A tryptophan on a strand of the target was the most distinctive residue of this site, with a histidine on another strand and a helix bearing isoleucine and glutamine nearby. The target was a GIY-YIG domain-containing protein from a viral metagenome, possibly just one domain of it, and the binder was a nanobody. Every structure and outcome here came from computation, and no affinity was measured.

Target sequence: MWNVYLLEDLDHKRTYVGATLDIHRRLLQHNGIQAGGARATSGREWSRVCHVTGFPHQKSALQFEWKWKNLSKKEVGKTALGRRIQALIVLLNLEQSTSKATDYKEYVDNLQVVWEDSRNVVDV

Starting nanobody, numbered sequentially rather than by an antibody scheme: QVQLQESGGGLVQAGGSLRLSCAVSGITVSLLNMYWYRQAPGKQRELVAIITANGLTFYADSAKGRFTISRDNTKNTVYLQMDNLKPEDTAVYYCNAQRDYDNYWGQGTQVTVSS

Predicted starting complex, target first:
Amino acid sequence: MWNVYLLEDLDHKRTYVGATLDIHRRLLQHNGIQAGGARATSGREWSRVCHVTGFPHQKSALQFEWKWKNLSKKEVGKTALGRRIQALIVLLNLEQSTSKATDYKEYVDNLQVVWEDSRNVVDV
Amino acid sequence: QVQLQESGGGLVQAGGSLRLSCAVSGITVSLLNMYWYRQAPGKQRELVAIITANGLTFYADSAKGRFTISRDNTKNTVYLQMDNLKPEDTAVYYCNAQRDYDNYWGQGTQVTVSS
């Protein structure tokens, strides 16, 4: 199932939002343990803060990912993590991710945020 | 068996305050991420506030500065203090608990704010 996830680096300075079918393998890739990471995450150590599941298909996950990134740019919080989480709350309270996306209430499964216990969700 | 029971709803005039409670049984509340949602008639359910297992809090823009989520581990209960209430806050308020992929929902408590 498609997931949209939020990473934070170990220094609590940078964040990353992505989409994947396998959040475990994708984290290994971002951390350079497996090939296929991303340019933006290269050279840092990452932990997963949370992931969102319940997307009916890849398109809906990518639309959610894009909107999350877009809303994050508009947030004025003091930390990168805080801006991402405030953007996530805004996004979850929309009817749909983008103007052309399927309404969330039409999803067969509900959107669900899964918070990872080892996350450093300390500043907003 | 995990159960969530909301209470503390009612009718209040605009500008007033209410304190909602979510009593949790069957699991220790400090192991959970806890949420308050609300749903007004004809609208989708809206996330209002979050308290994480490690005690961090987050709020929707509609709630910031007016609502406070808190937790009392000795009573195994989560609260939503709602101050300066507005007619737009009229809704059924639900508490929600999450552990991994498991979700638990309360039955809801009605809050009605008269103008």

In the starting model, the nanobody's Asn33, Tyr35 and Ile50 gathered around that tryptophan, Trp115. CDR3 met the target's strands, while CDR2 and framework residues lay along the helix and the following loop. Each mutant was built on the current lead, the best design so far, and compared with it.

## Mutant 1: Asp100→Gly

Asp100, in the nanobody's CDR3, only grazed the target's Gln112 and Val114. Replacing it with glycine left predicted affinity essentially unchanged. Glycine brushed Val114 and Trp115, so one marginal contact had apparently replaced another, and the starting design remained the lead.

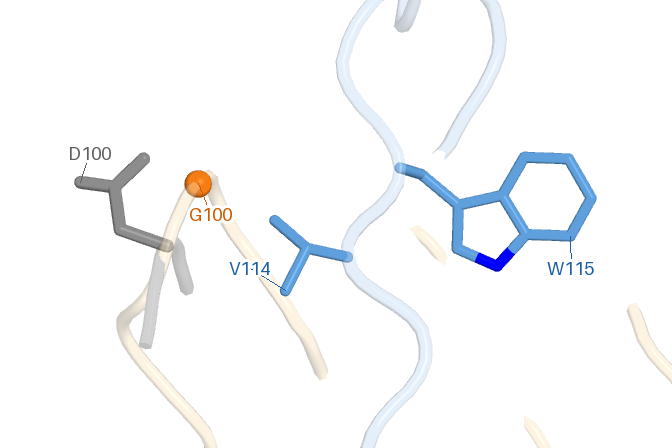
Asp100→Gly beside the target's Val114 and Trp115, with the old side chain gray, the new one orange and target residues blue. Dashes in these pictures mark polar contacts in a single prediction; the text counts only contacts that most of the models share.

## Mutant 2: Gln98→Ile

Gln98, also in CDR3, hydrogen-bonded to the backbone of the target's Val113. Isoleucine was predicted to weaken binding greatly, and no reliable binding mode emerged. Its branched, nonpolar side chain may have fitted poorly against the polar edge of a strand.

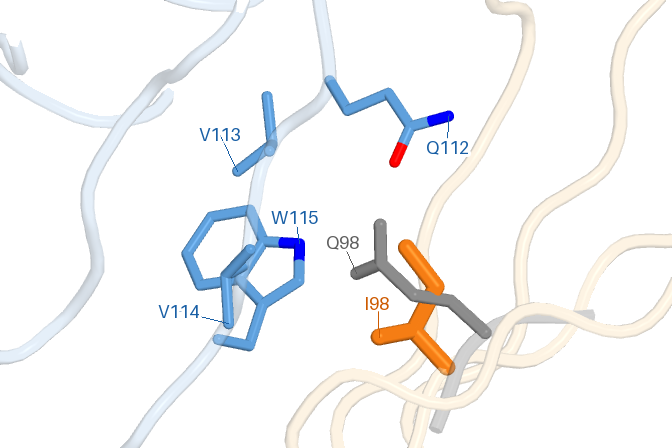
Gln98→Ile with the target's Gln112, Val113, Val114 and Trp115.

## Mutant 3: Asn33→Asp

In CDR1, Asn33 rested against the target's Trp115. Predicted affinity was much higher with aspartate, and this mutant became the current lead. Asp33 still lay on Trp115, while Gln98 lost its hydrogen bond and Tyr101 stopped packing against the target's His51. These contacts did not explain the gain, though the added negative charge may have suited the target's nearby Arg119.

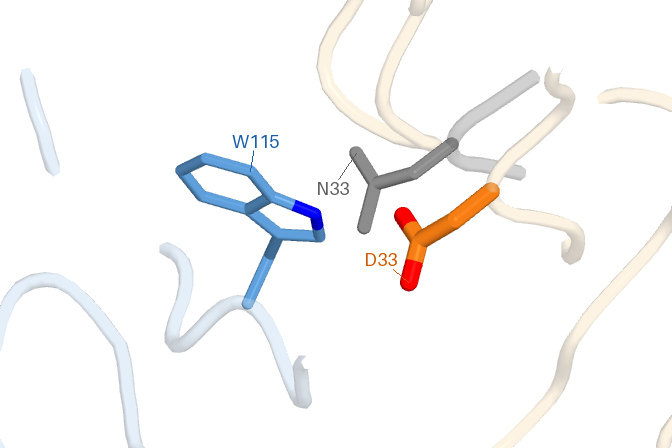
Asn33→Asp next to the target's Trp115.

## Mutant 4: Thr52→Ala

Thr52, in CDR2, also leaned on Trp115. With alanine, predicted affinity fell sharply. The smaller residue still reached the ring, but the nanobody's Gln44 lost its hydrogen bonds to the backbone of the target's Asn93 and Leu94. Less bulk here may have changed how the whole nanobody was seated.

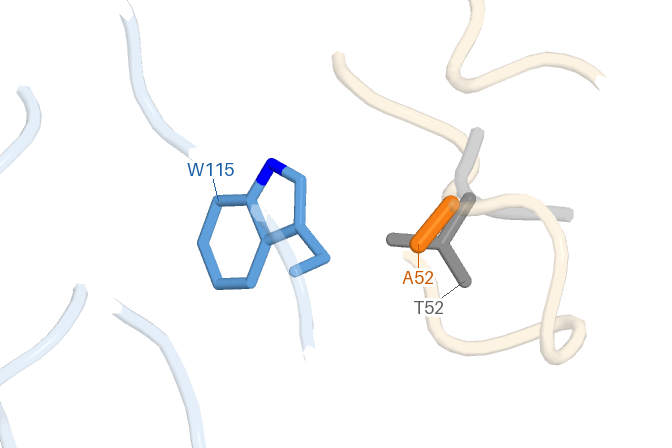
Thr52→Ala next to the target's Trp115.

## Mutant 5: Leu56→Phe

Leu56, in CDR2, made only glancing contact with the target's Arg119. Phenylalanine was predicted to weaken binding substantially. The ring settled against the target's Asn120 and the nanobody shifted, suggesting that the larger side chain fitted only at the expense of the original arrangement.

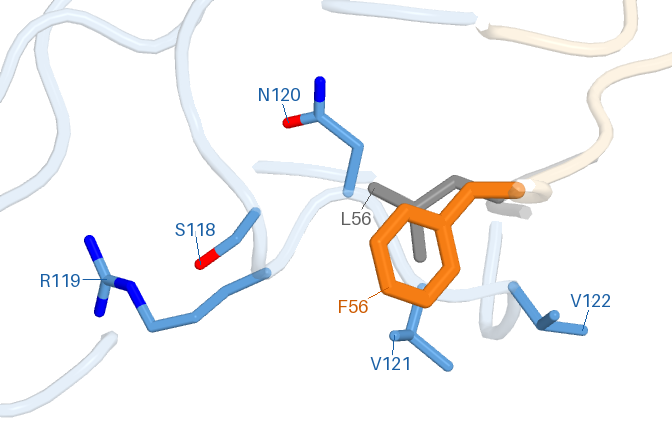
Leu56→Phe beside the target's stretch from Ser118 to Val122.

## Mutant 6: Asp100→Gly

This mutation returned in the lead carrying Asp33, where the backbone of Asp100 hydrogen-bonded to the target's Gln112. This time it was predicted to strengthen binding, and it was kept. Gly100 merely skimmed Gln112 and Val114, and the backbone bond to Gln112 passed to Tyr101. Glycine's flexibility may have let the loop settle, a benefit that seemed to depend on the rest of the sequence.

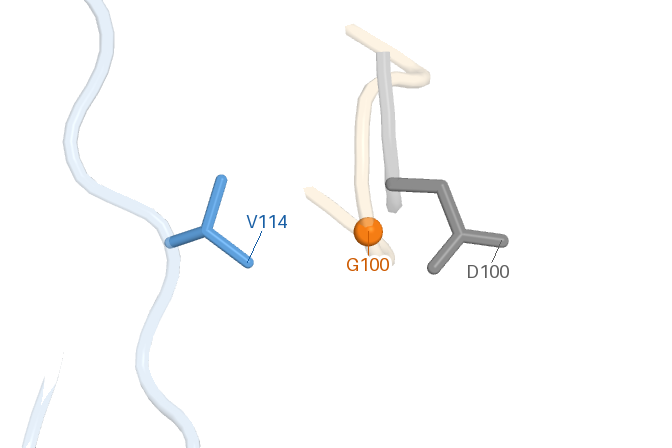
Asp100→Gly near the target's Val114.

## Mutant 7: Thr52→Leu + Asn54→Asp + Thr57→Ala

All three mutations lay in CDR2. Thr52 contacted Trp115, Asn54 hydrogen-bonded to the backbone of the target's Asp117 and packed against Val121, and Thr57 had no lasting partner. Together they raised predicted affinity, and all three entered the current lead.

Leu52 lay against Trp115, which Ile50 and Phe58 no longer packed against, and Gln98 regained its bond to Val113. Neither Asp54 nor Ala57 engaged the target steadily. Leucine's larger nonpolar surface plausibly suited the indole ring, but this mutant alone could not assign the credit.

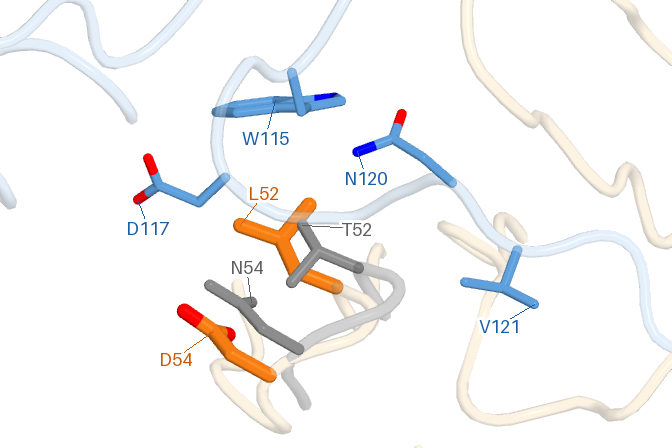
Thr52→Leu and Asn54→Asp with the target's Trp115, Asp117, Asn120 and Val121.

## Mutant 8: Thr28→Ala + Ile50→Lys + Tyr101→Gln

Thr28, in CDR1, had no regular contact, while Ile50, in CDR2, packed against the target's Ile89. Tyr101, in CDR3, hydrogen-bonded to His51, lay against His51, Thr53 and Val114, and bonded through its backbone to Gln112. Predicted affinity was far lower for the combination, which could not be placed reliably on the target. A charge in a hydrophobic patch and the loss of an aromatic ring were both plausible causes.

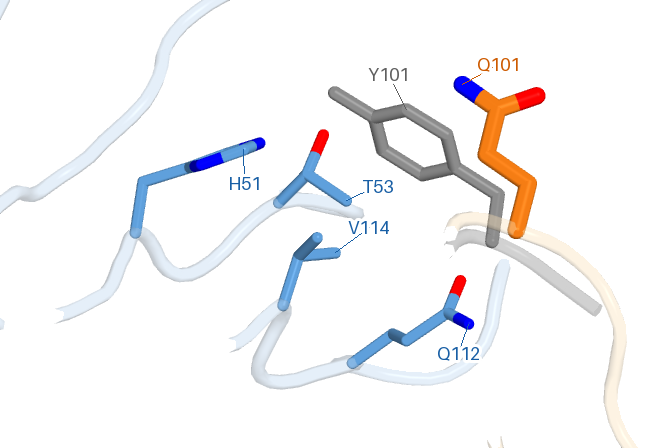
Tyr101→Gln, laid onto the earlier design's pose, with the target's His51, Thr53, Gln112 and Val114.

## Mutant 9: Ile50→Tyr

Here only Ile50, the partner of the target's Ile89, changed. Tyrosine was predicted to weaken binding severely, and the complex took no dependable shape. The space between the helix and Trp115 was probably too tight for its ring.

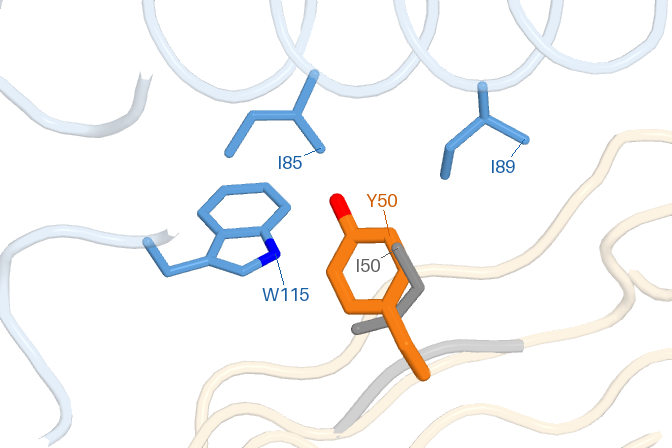
Ile50→Tyr, laid onto the earlier design's pose, among the target's Ile85, Ile89 and Trp115.

## Mutant 10: Thr28→Lys

The nanobody's Thr28 sat outside the stable interface. Lysine made no appreciable difference to predicted affinity, and the lead stood. The new side chain found no partner either, probably remaining in solvent.

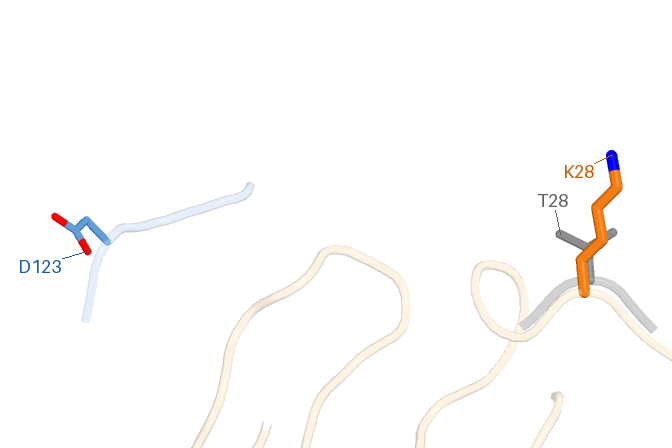
Thr28→Lys with the target's Asp123.

## Mutant 11: Tyr35→Phe + Ile50→Val + Arg99→Met

Tyr35, in CDR1, hydrogen-bonded to Trp115, Ile50 lay against Ile89, and Arg99, in CDR3, had no consistent contact. Predicted affinity dropped steeply. Phe35 packed on Trp115 but lacked the hydroxyl for a hydrogen bond, Val50 scarcely reached Ile89, and Met99 stayed free. Phe58 gained contact with Ile89, while Gln98 lost Val113 and Tyr101 lost Thr53. Trimming two central side chains probably loosened the fit, though no single mutation could be blamed.

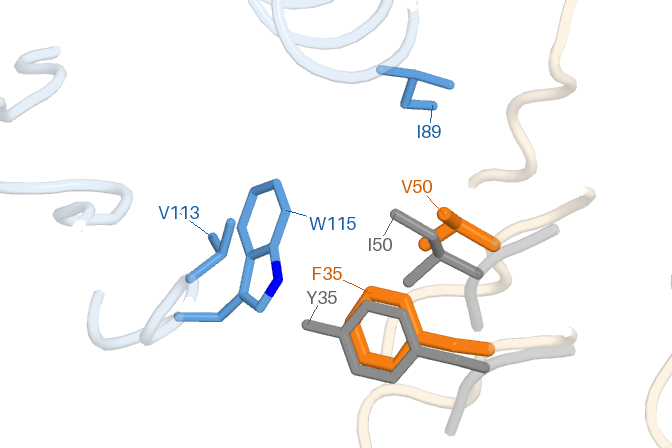
Tyr35→Phe and Ile50→Val with the target's Ile89, Val113 and Trp115.

## Mutant 12: Thr28→Asn

Thr28, still without a target partner, became asparagine. Predicted affinity held level, so the lead kept threonine. Asn28 also stayed clear of the target, as would suit an exposed position.

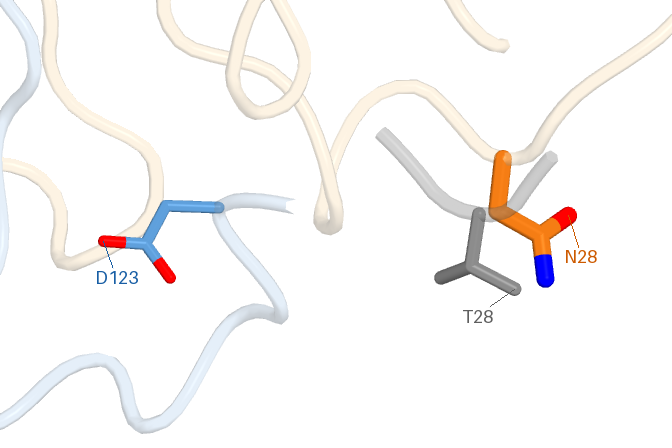
Thr28→Asn with the target's Asp123.

## Mutant 13: Gly26→Arg

Gly26, in CDR1, made no persistent contact. Arginine left predicted binding about where it was and was not retained. It found no partner itself, and although Asp33 gained a salt bridge to the target's Arg119, that brought no evident advantage.

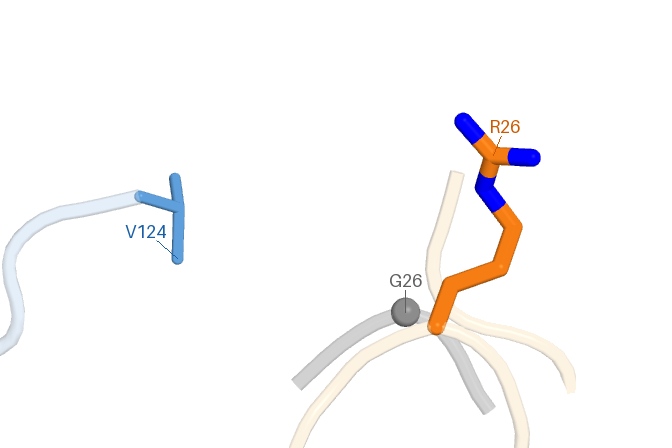
Gly26→Arg with the target's Val124.

## Mutant 14: Leu31→Glu + Leu52→Thr + Tyr101→Asn

Leu31, in CDR1, had no steady contact, Leu52 lay on Trp115, and Tyr101 spanned His51, Thr53, Gln112 and Val114. The combination was predicted to weaken binding considerably. Glu31 stayed unpaired, and Thr52 shared Trp115 with Ile50 and Phe58. Asn101 only brushed Gln112, and Gln98 lost its hydrogen bond. Losing tyrosine's broad footprint was a likely contributor, though the effects were entangled.

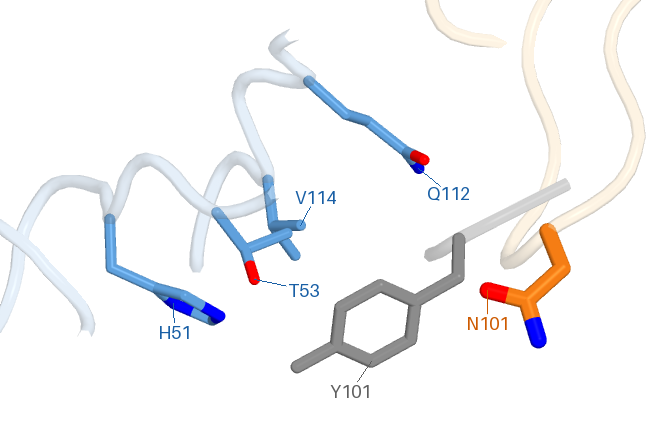
Tyr101→Asn with the target's His51, Thr53, Gln112 and Val114.

## Mutant 15: Leu52→Thr

Leu52, resting on Trp115, now reverted to threonine on its own. Predicted affinity was lower. Thr52 kept the contact and Ile50 rejoined it, apparently without making up the difference. This isolated a benefit of leucine and, with the earlier alanine result, suggested that a larger nonpolar side chain covered the tryptophan better.

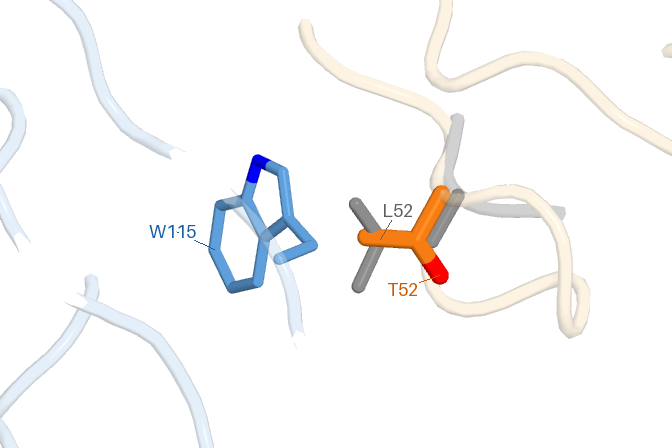
Leu52→Thr next to the target's Trp115.

## Mutant 16: Asp54→Gly

The nanobody's Asp54 had no stable hold on the target. With glycine, predicted affinity hardly moved, and the lead was unchanged. Gly54 formed a backbone-to-backbone hydrogen bond with the target's Ser118, Leu52 reached Ser118 and Val121, and Leu56 reached Val121. Tyr101 lost Thr53, however, so gains on one side may have been offset on the other.

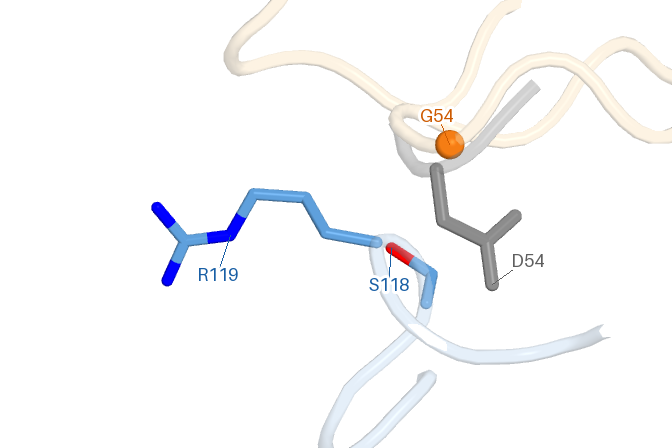
Asp54→Gly beside the target's Ser118 and Arg119.

## Mutant 17: Tyr101→Trp

Tyr101 combined packing against the target's strands with hydrogen bonds to His51 and Gln112. Tryptophan was predicted to weaken binding. It still covered Thr53 and Val114 but lost both His51 and the backbone bond to Gln112. The position seemed to need tyrosine's particular shape and hydroxyl as well as an aromatic surface.

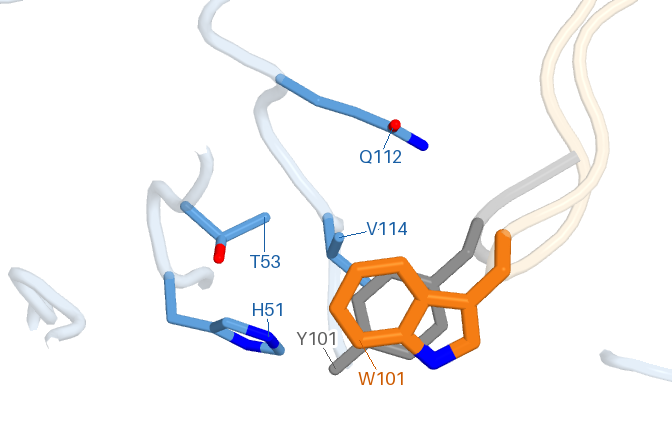
Tyr101→Trp with the target's His51, Thr53, Gln112 and Val114.

## Mutant 18: Leu52→Ser + Ala53→Ser + Gln98→Phe

Leu52 contacted Trp115, neighboring Ala53 had no regular partner, and Gln98 bonded to the backbone of Val113. Predicted affinity was much lower, and no trustworthy complex was obtained. Shrinking residue 52 and making residue 98 hydrophobic each resembled earlier unfavorable mutations, so either or both could have been responsible.

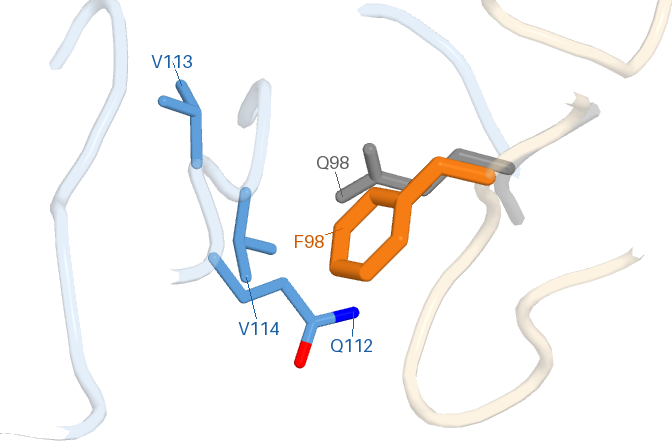
Gln98→Phe, laid onto the earlier design's pose, with the target's Gln112, Val113 and Val114.

## Mutant 19: Ile50→Arg

Ile50 again started against the target's Ile89. Arginine brought a large fall in predicted affinity and left the nanobody's position uncertain. A long, charged side chain probably could not be accommodated in this snug hydrophobic space.

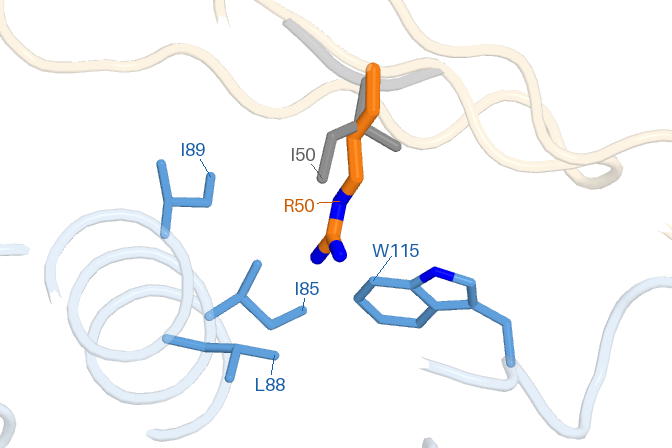
Ile50→Arg, laid onto the earlier design's pose, among the target's Ile85, Leu88, Ile89 and Trp115.

## The design and its target

The best design overall was mutant 7, carrying Asn33→Asp + Thr52→Leu + Asn54→Asp + Thr57→Ala + Asp100→Gly. Its predicted affinity was far higher than that of the starting nanobody, and its interface was modelled with confidence.

Final sequence: QVQLQESGGGLVQAGGSLRLSCAVSGITVSLLDMYWYRQAPGKQRELVAIILADGLAFYADSAKGRFTISRDNTKNTVYLQMDNLKPEDTAVYYCNAQRGYDNYWGQGTQVTVSS

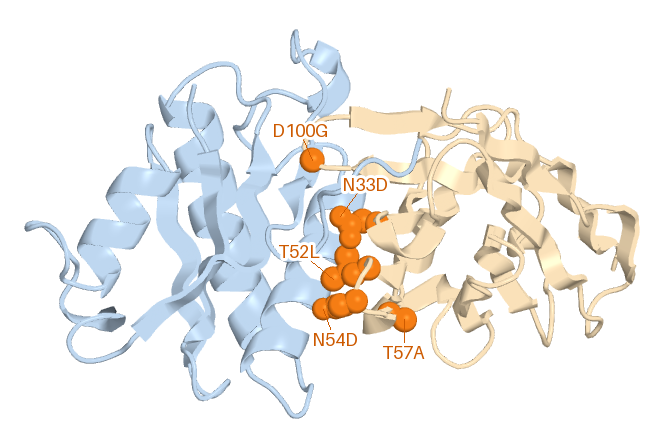
The whole final complex, with the target pale blue, the nanobody pale orange and side chains that differ from the start shown as orange spheres.

Around the target's Trp115, the predictions favored aspartate at nanobody position 33 and leucine at 52, with Tyr35 supplying a hydrogen bond, although Tyr35 was never changed alone. Against Ile89, they favored a medium-sized aliphatic residue, Ile50. Along the strands, they favored polar Gln98 beside the Val113 backbone, Tyr101 against His51, Thr53 and Val114, and, with Asp33 present, glycine at 100.

The rest of the modelled interface went untested. The nanobody's Leu47 and Phe58 packed against Ile89 and Ile85 respectively, Tyr59, Asp61 and Lys64 hydrogen-bonded to Gln86, and Gln44 held the backbone of Asn93 and Leu94.

Mutations at 26, 28 and 54 offered little on their own. The predictions argued against aromatic or positively charged residues at 50, small ones at 52, phenylalanine at 56, hydrophobic ones at 98, and replacing the tyrosine at 101.